The target is a glutaredoxin domain-containing protein from sulfur-oxidizing symbionts, and the sequence used here may be one domain of it. Glutaredoxins are small thiol-disulfide redox proteins. The binder is a 68-residue helical minibinder. Structures and outcomes alike are computed, not measured: a structure prediction model scores each interface, and every statement about binding rests on that score.

Target sequence: MNGQEEKTAKVVIYTTQQCKHCRQAKAWLKQHGVPFLDFDVGKPNKIQKKFFSIGGRSVPMFVVGEQQLTGFNPNKLKDFLSRSGLIPSPR
Starting binder: SEAEEAIREAFKEKDMAKVSNAIEEALKAGKSKREVKRVVKESLKEFGDDNAYQNFRILKSYIDFLAQ

Structure prediction before any mutation:
Amino acid sequence: MNGQEEKTAKVVIYTTQQCKHCRQAKAWLKQHGVPFLDFDVGKPNKIQKKFFSIGGRSVPMFVVGEQQLTGFNPNKLKDFLSRSGLIPSPR
Amino acid sequence: SEAEEAIREAFKEKDMAKVSNAIEEALKAGKSKREVKRVVKESLKEFGDDNAYQNFRILKSYIDFLAQ
């Protein structure tokens, strides 16, 4: 019952190298202590195909479990992570 | 055209599901990939933000992915 009890969903962020909003999003996540995995979708490879297959159409895109958020807005990201249980709900 | 307006309206509404559907329908209706990419580029110029160039690059790749 070890790793299954963590329920620590990881944040996946899909990005490109020259994406200003992606850099801002990752900086925000680091500043708020939210661990994440960064997948580069700037090249036509398996990662990009996977991104399209799950509905990815723009960067940045955040995924936690089955939930997705497109675009970087700090308030929306905070709400998204709170709903996903990765940060405390604001009052 | 109807296809071009559908794409433009989807971007105006900021609804990526509608954007995706409008792109697919335009290609099915016989619009070339080049025509669709031009409309997407112009729509992002009009309704996009300062990340528009990156999002255009992604949508170009998506359009190529759909037909290949």

The site on the target combines loop residues T16 to C19, the neighbouring K20 and H21, a helical stretch from Q48 to F52, and the loop R57 to P60. It offers positive charge at K20, K49 and R57, aromatic surface at F51 and F52, and exposed backbone. The binder meets it with helix 2, helix 4 and the loop leading into helix 4. The starting design is the first running best.

The first variant carries D50E, in the binder's loop. D50 forms a salt bridge with target K20 and both hydrogen-bonds to and packs against H21. With glutamate there, the modelled interaction gets weaker, and the running best stays. E50 keeps only the hydrogen bond to H21. The charge is unchanged, so the likely problem is the longer side chain, which seems to fit less well beside K20.

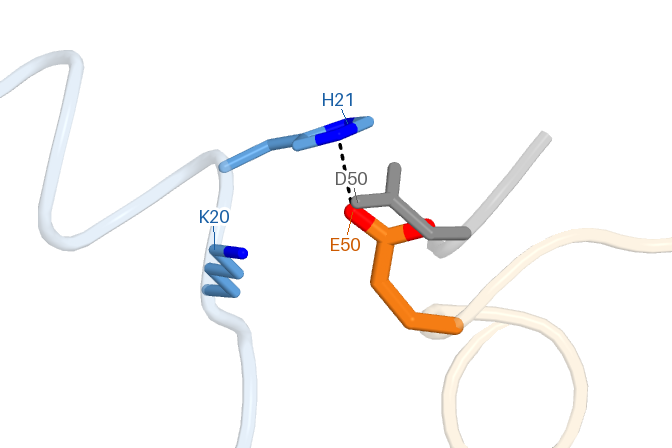
D50E beside target K20 and H21, with the old side chain in gray, the new one in orange and the target's residues in blue. Dashes in these pictures mark polar contacts in a single prediction; the description keeps to bonds found in a majority of the models.

Next come S20Y on helix 2 and F65Y near the end of helix 4. S20 hydrogen-bonds to and packs against target R57, while F65 packs against K49 and F52. This pair is a far poorer predicted binder and is not kept. The model no longer places the binder with confidence, so the new contacts can't be read. Bulk at 20 may be hard to accommodate, but the two mutations are not separated.

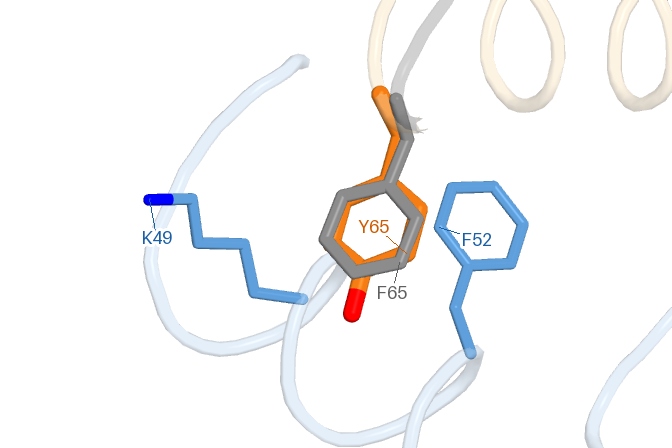
F65Y near target K49 and F52.

The next variant pairs S20D with L59N, on helix 4. Both old side chains touch target R57, S20 through a hydrogen bond and packing, L59 through packing alone. Predicted affinity decreases sharply, and the running best is unchanged. Again there is no reliable placement to inspect. An acid at 20 might be expected to suit R57, so the loss of greasy surface at 59 is a possible cause, though the pair can't settle it.

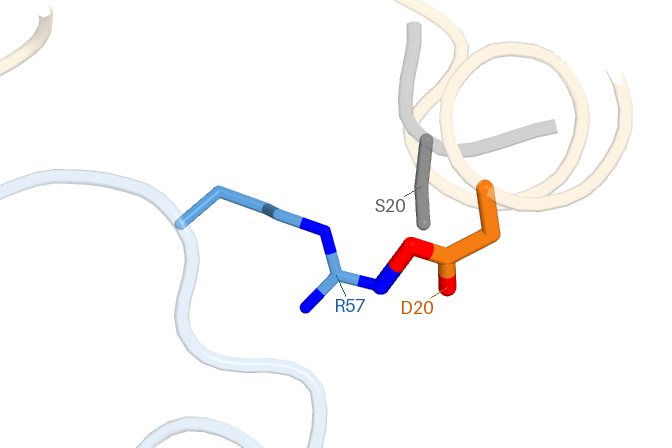
S20D beside target R57.

M16R on helix 2 and I58F on helix 4 are then tried together. M16 packs against target R57, and I58 sits at the centre of the contact, against T16, V41, R57 and V59. The variant underperforms in silico by a wide margin and is dropped. Its pose is too uncertain to interpret. Arginine at 16 would put like charge near target R57, a plausible penalty, but the larger ring at 58 could be equally to blame.

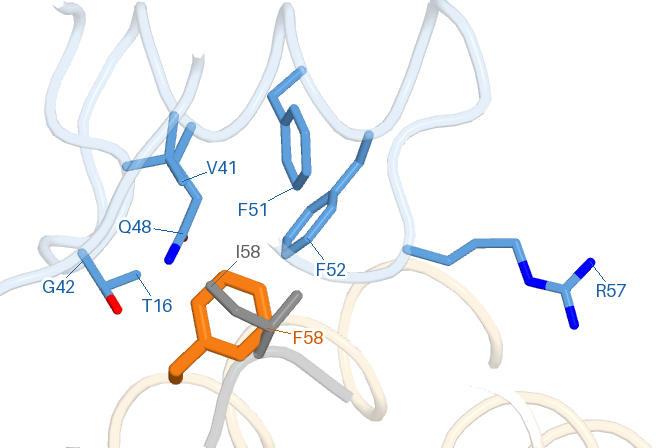
I58F among target T16, V41, G42, Q48, F51, F52 and R57.

D50S and S61Q come next. D50 supplies the salt bridge to K20 and the contacts with H21; S61, on helix 4, packs against F52. The double mutation is expected to reduce affinity greatly, so the running best holds. The binder's placement is not trustworthy here either. Serine can't replace the negative charge facing K20, which is a likely part of the loss, while the share due to S61Q is unknown.

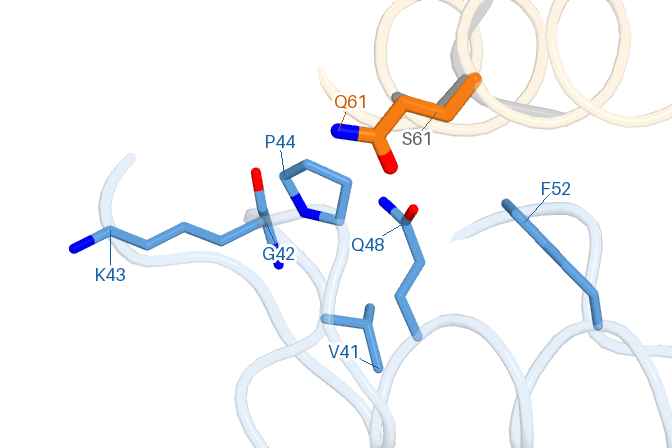
S61Q, laid onto the earlier design's pose, near target V41, G42, K43, P44, Q48 and F52.

Q54N shortens a side chain on helix 4 while keeping its amide. Q54 hydrogen-bonds to T16 and to the backbone of Q18, and packs against Q18 and C19. The variant is a poorer predicted binder, and the running best remains. N54 keeps all of those contacts; what disappears is the packing of binder L59 on target R57. The contacts at 54 itself don't explain the drop, though a small shift of the helix would be consistent with it.

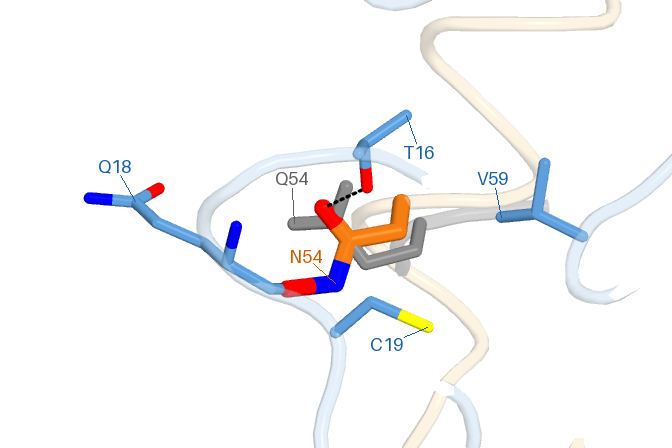
Q54N near target T16, Q18, C19 and V59.

M16F returns to helix 2, where methionine packs against target R57. Phenylalanine underperforms in silico, and the change is not carried forward. F16 packs against S58 instead and loses R57. The rigid ring probably follows this surface less easily than the flexible methionine.

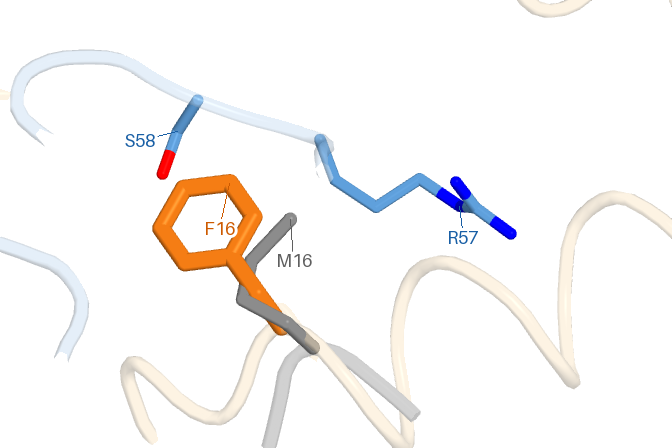
M16F beside target R57 and S58.

S61E then tests an acid at the position where serine packs against F52. The modelled interaction gets much weaker, and serine stays. No confident arrangement of the complex emerges. Since this is the only mutation, the loss belongs to it; a negative charge placed near the aromatic F52 is the likely cost.

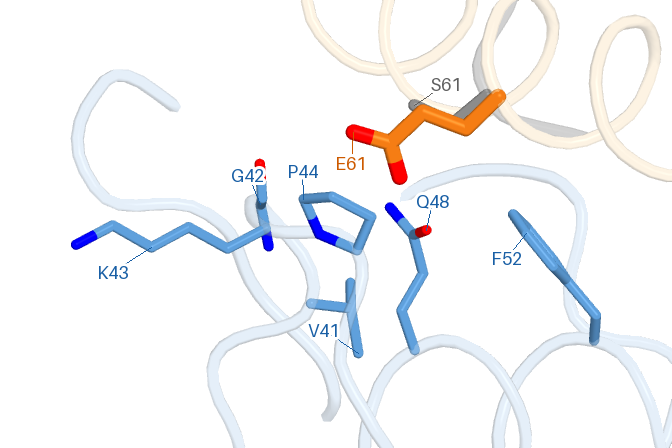
S61E, laid onto the earlier design's pose, near target V41, G42, K43, P44, Q48 and F52.

I58M swaps the branched side chain on helix 4 that packs against T16, V41, R57 and V59 for a longer, more flexible one. Predicted affinity falls steeply, and isoleucine is retained. The model loses its hold on the pose. Both residues are hydrophobic, so shape rather than polarity is the probable issue.

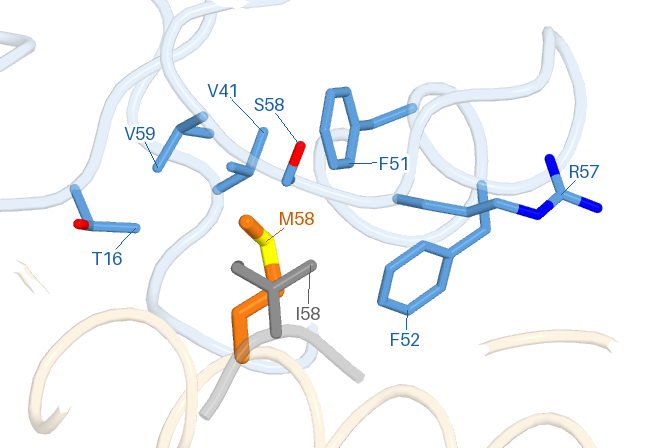
I58M among target T16, V41, F51, F52, R57, S58 and V59.

N51A removes the amide of a loop residue. N51 hydrogen-bonds to the backbone of H21 and V59 and also packs against H21. This variant is a far poorer predicted binder and goes no further. Its docking is left unresolved. Alanine can't make either side-chain hydrogen bond, which offers a straightforward explanation.

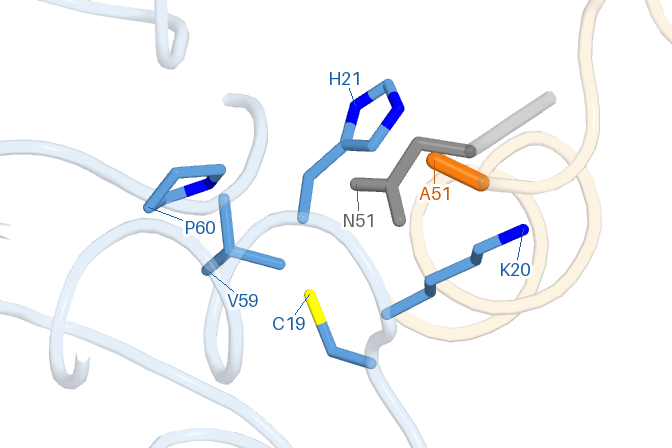
N51A near target C19, K20, H21, V59 and P60.

S20E and S61V are combined next. S20 hydrogen-bonds to and packs against target R57; S61 packs against F52. The pair is expected to reduce affinity by a large amount, leaving the running best in place. The predicted pose is again unreliable. The contacts give no reason for the loss, and nothing here divides it between the two mutations.

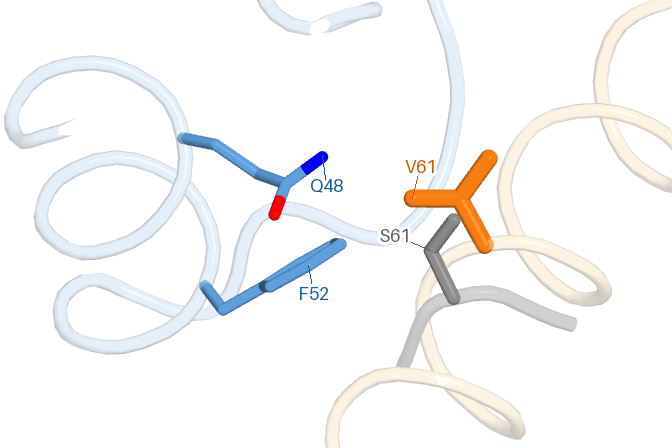
S61V near target Q48 and F52.

F65H replaces one aromatic residue near the end of helix 4 with a more polar one. F65 packs against K49 and F52. The variant outperforms the running best in silico and takes its place, so H65 is carried forward. H65 touches the same two target residues, while S61 loses its packing on F52. Histidine's polarity may suit a patch that is part charged and part aromatic, but the contacts alone don't account for the gain.

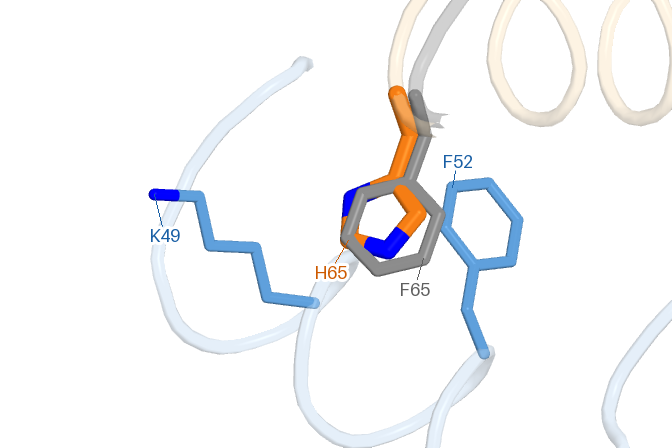
F65H beside target K49 and F52.

In this new background S61 hydrogen-bonds to Q48, and S61M replaces it with a long hydrophobic side chain. The modelled interaction is about as strong as before, so serine is kept. M61 packs against G42 and Q48 in place of the hydrogen bond. Greasy contact gained and polar contact lost may roughly cancel.

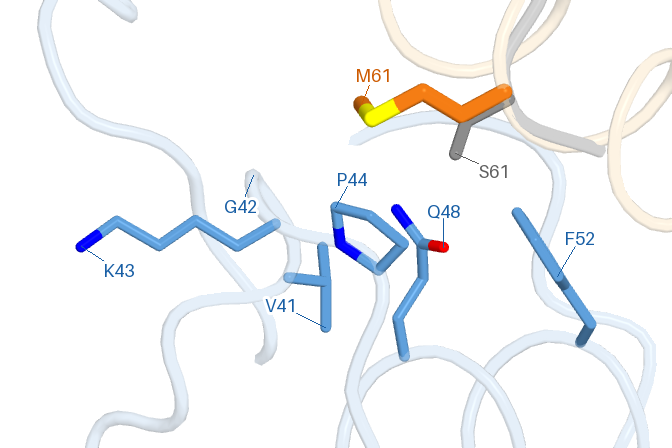
S61M near target V41, G42, K43, P44, Q48 and F52.

S20G and Q54S both trim side chains. S20 hydrogen-bonds to target R57; Q54 hydrogen-bonds to T16 and the Q18 backbone, and packs against Q18 and C19. Together they are expected to enhance affinity greatly, and both are carried forward in a new running best. G20 makes only marginal contact with R57, and S54 keeps the Q18 backbone hydrogen bond and the packing on C19. Elsewhere, E24 gains a salt bridge with target R57, M16 packs on S58, and N51 adds a hydrogen bond to the K20 backbone. The new charge pairing probably helps, but neither mutation can claim the gain alone.

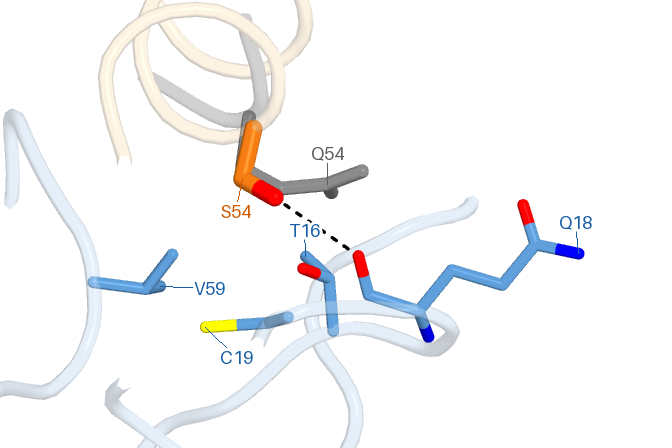
Q54S near target T16, Q18, C19 and V59.

D50E is now tried in the improved background, where D50 packs against K20, pairs with its charge and hydrogen-bonds to H21. Glutamate again makes a poorer predicted binder, and aspartate stays. This time E50 keeps those contacts and adds packing on H21, yet the E24 salt bridge with target R57 is lost. The longer acid may disturb the surrounding fit, even with its own contacts intact.

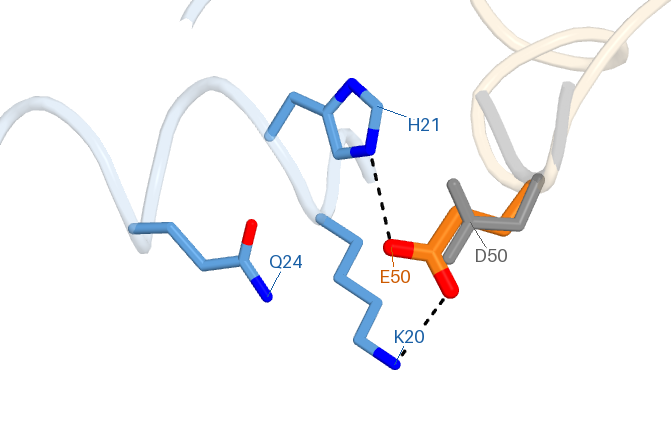
D50E near target K20, H21 and Q24.

N55K and S61M, both on helix 4, follow. N55 packs against S58 and hydrogen-bonds to the V59 backbone; S61 now makes only slight contact with Q48 and F52. Predicted affinity decreases heavily, and neither mutation is kept. K55 loses the backbone hydrogen bond and nearly all contact with S58, while M61 packs on G42. N51 also loses its hydrogen bonds to the backbone of K20 and H21, and I58 its packing on V41. Binder Y53 gains a hydrogen bond to Q18. Losing the N55 amide is a likely contributor, though the mutations are not tested apart.

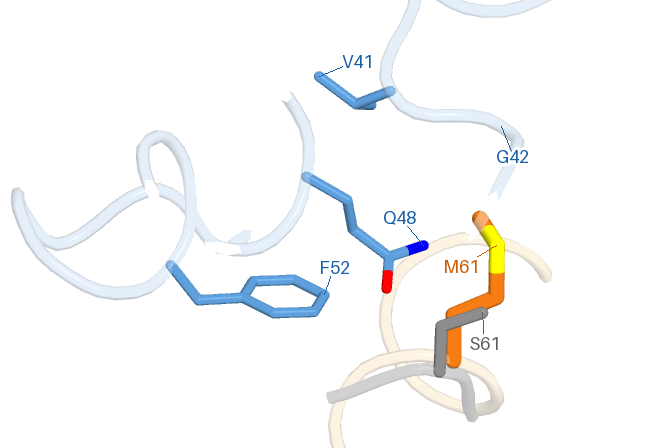
S61M near target V41, G42, Q48 and F52.

I58L keeps the size and greasiness of a side chain packed against T16, V41, R57 and V59, but moves its branch point. The modelled interaction gets weaker, and isoleucine remains. L58 turns to F51, F52, S58 and V59, giving up T16, V41 and R57, and binder R57 loses its hydrogen bond to the Q17 backbone. Isoleucine's shape appears to match this pocket better.

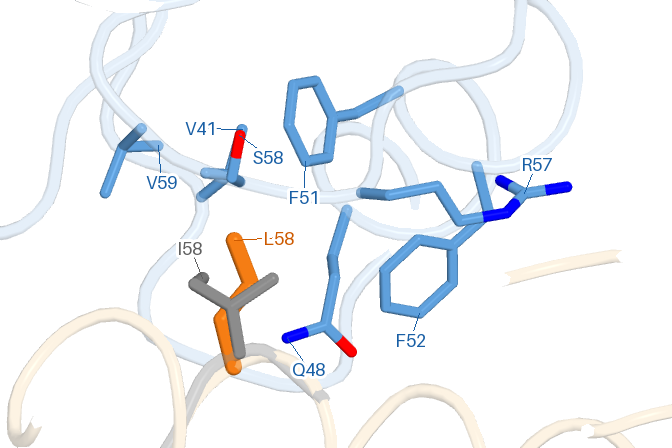
I58L among target V41, Q48, F51, F52, R57, S58 and V59.

The overall best is therefore the starting design with S20G, Q54S and F65H, a far better predicted binder than the start.

Final binder: SEAEEAIREAFKEKDMAKVGNAIEEALKAGKSKREVKRVVKESLKEFGDDNAYSNFRILKSYIDHLAQ

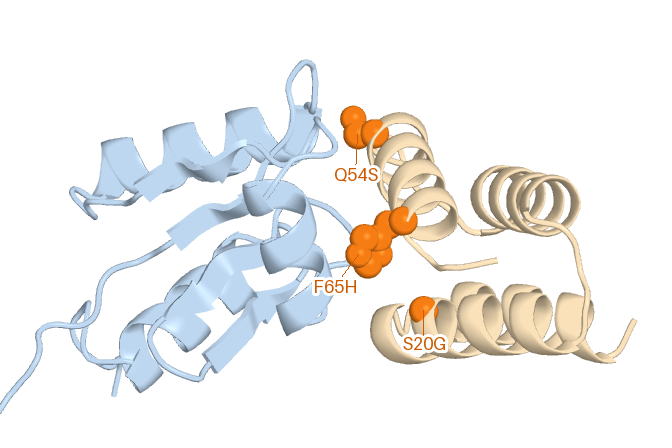
The whole final complex, with the target in pale blue, the binder in pale orange, and the changed side chains at 20, 54 and 65 as orange spheres.

For this target, the predictions favor a binder that keeps isoleucine at 58, in the hydrophobic centre against T16, V41, R57 and V59; methionine and leucine each do worse there, and phenylalanine fails in a pair. They favor a short acid at 50 to face K20 and H21, since glutamate falls short in both backgrounds. N51 should keep its amide to reach the target's backbone, and N55 probably should too, though N55K is seen only alongside S61M. At 16, flexible methionine is preferred to phenylalanine, and arginine looks risky beside target R57.

Position 20 seems to want something small: glycine appears in the best design, whereas tyrosine, aspartate and glutamate all appear in failing pairs. At 54, serine is accepted together with S20G, while asparagine alone is worse than glutamine. Histidine is favored over phenylalanine at 65, for reasons the contacts leave open. Position 61 tolerates serine or methionine but not glutamate. Target R57 is best met by an acid at E24, with M16, L59 and Y62 packed around it. The main things to avoid are extra bulk or reshaping at the centre, lost amides in the loop, and new charge next to F52.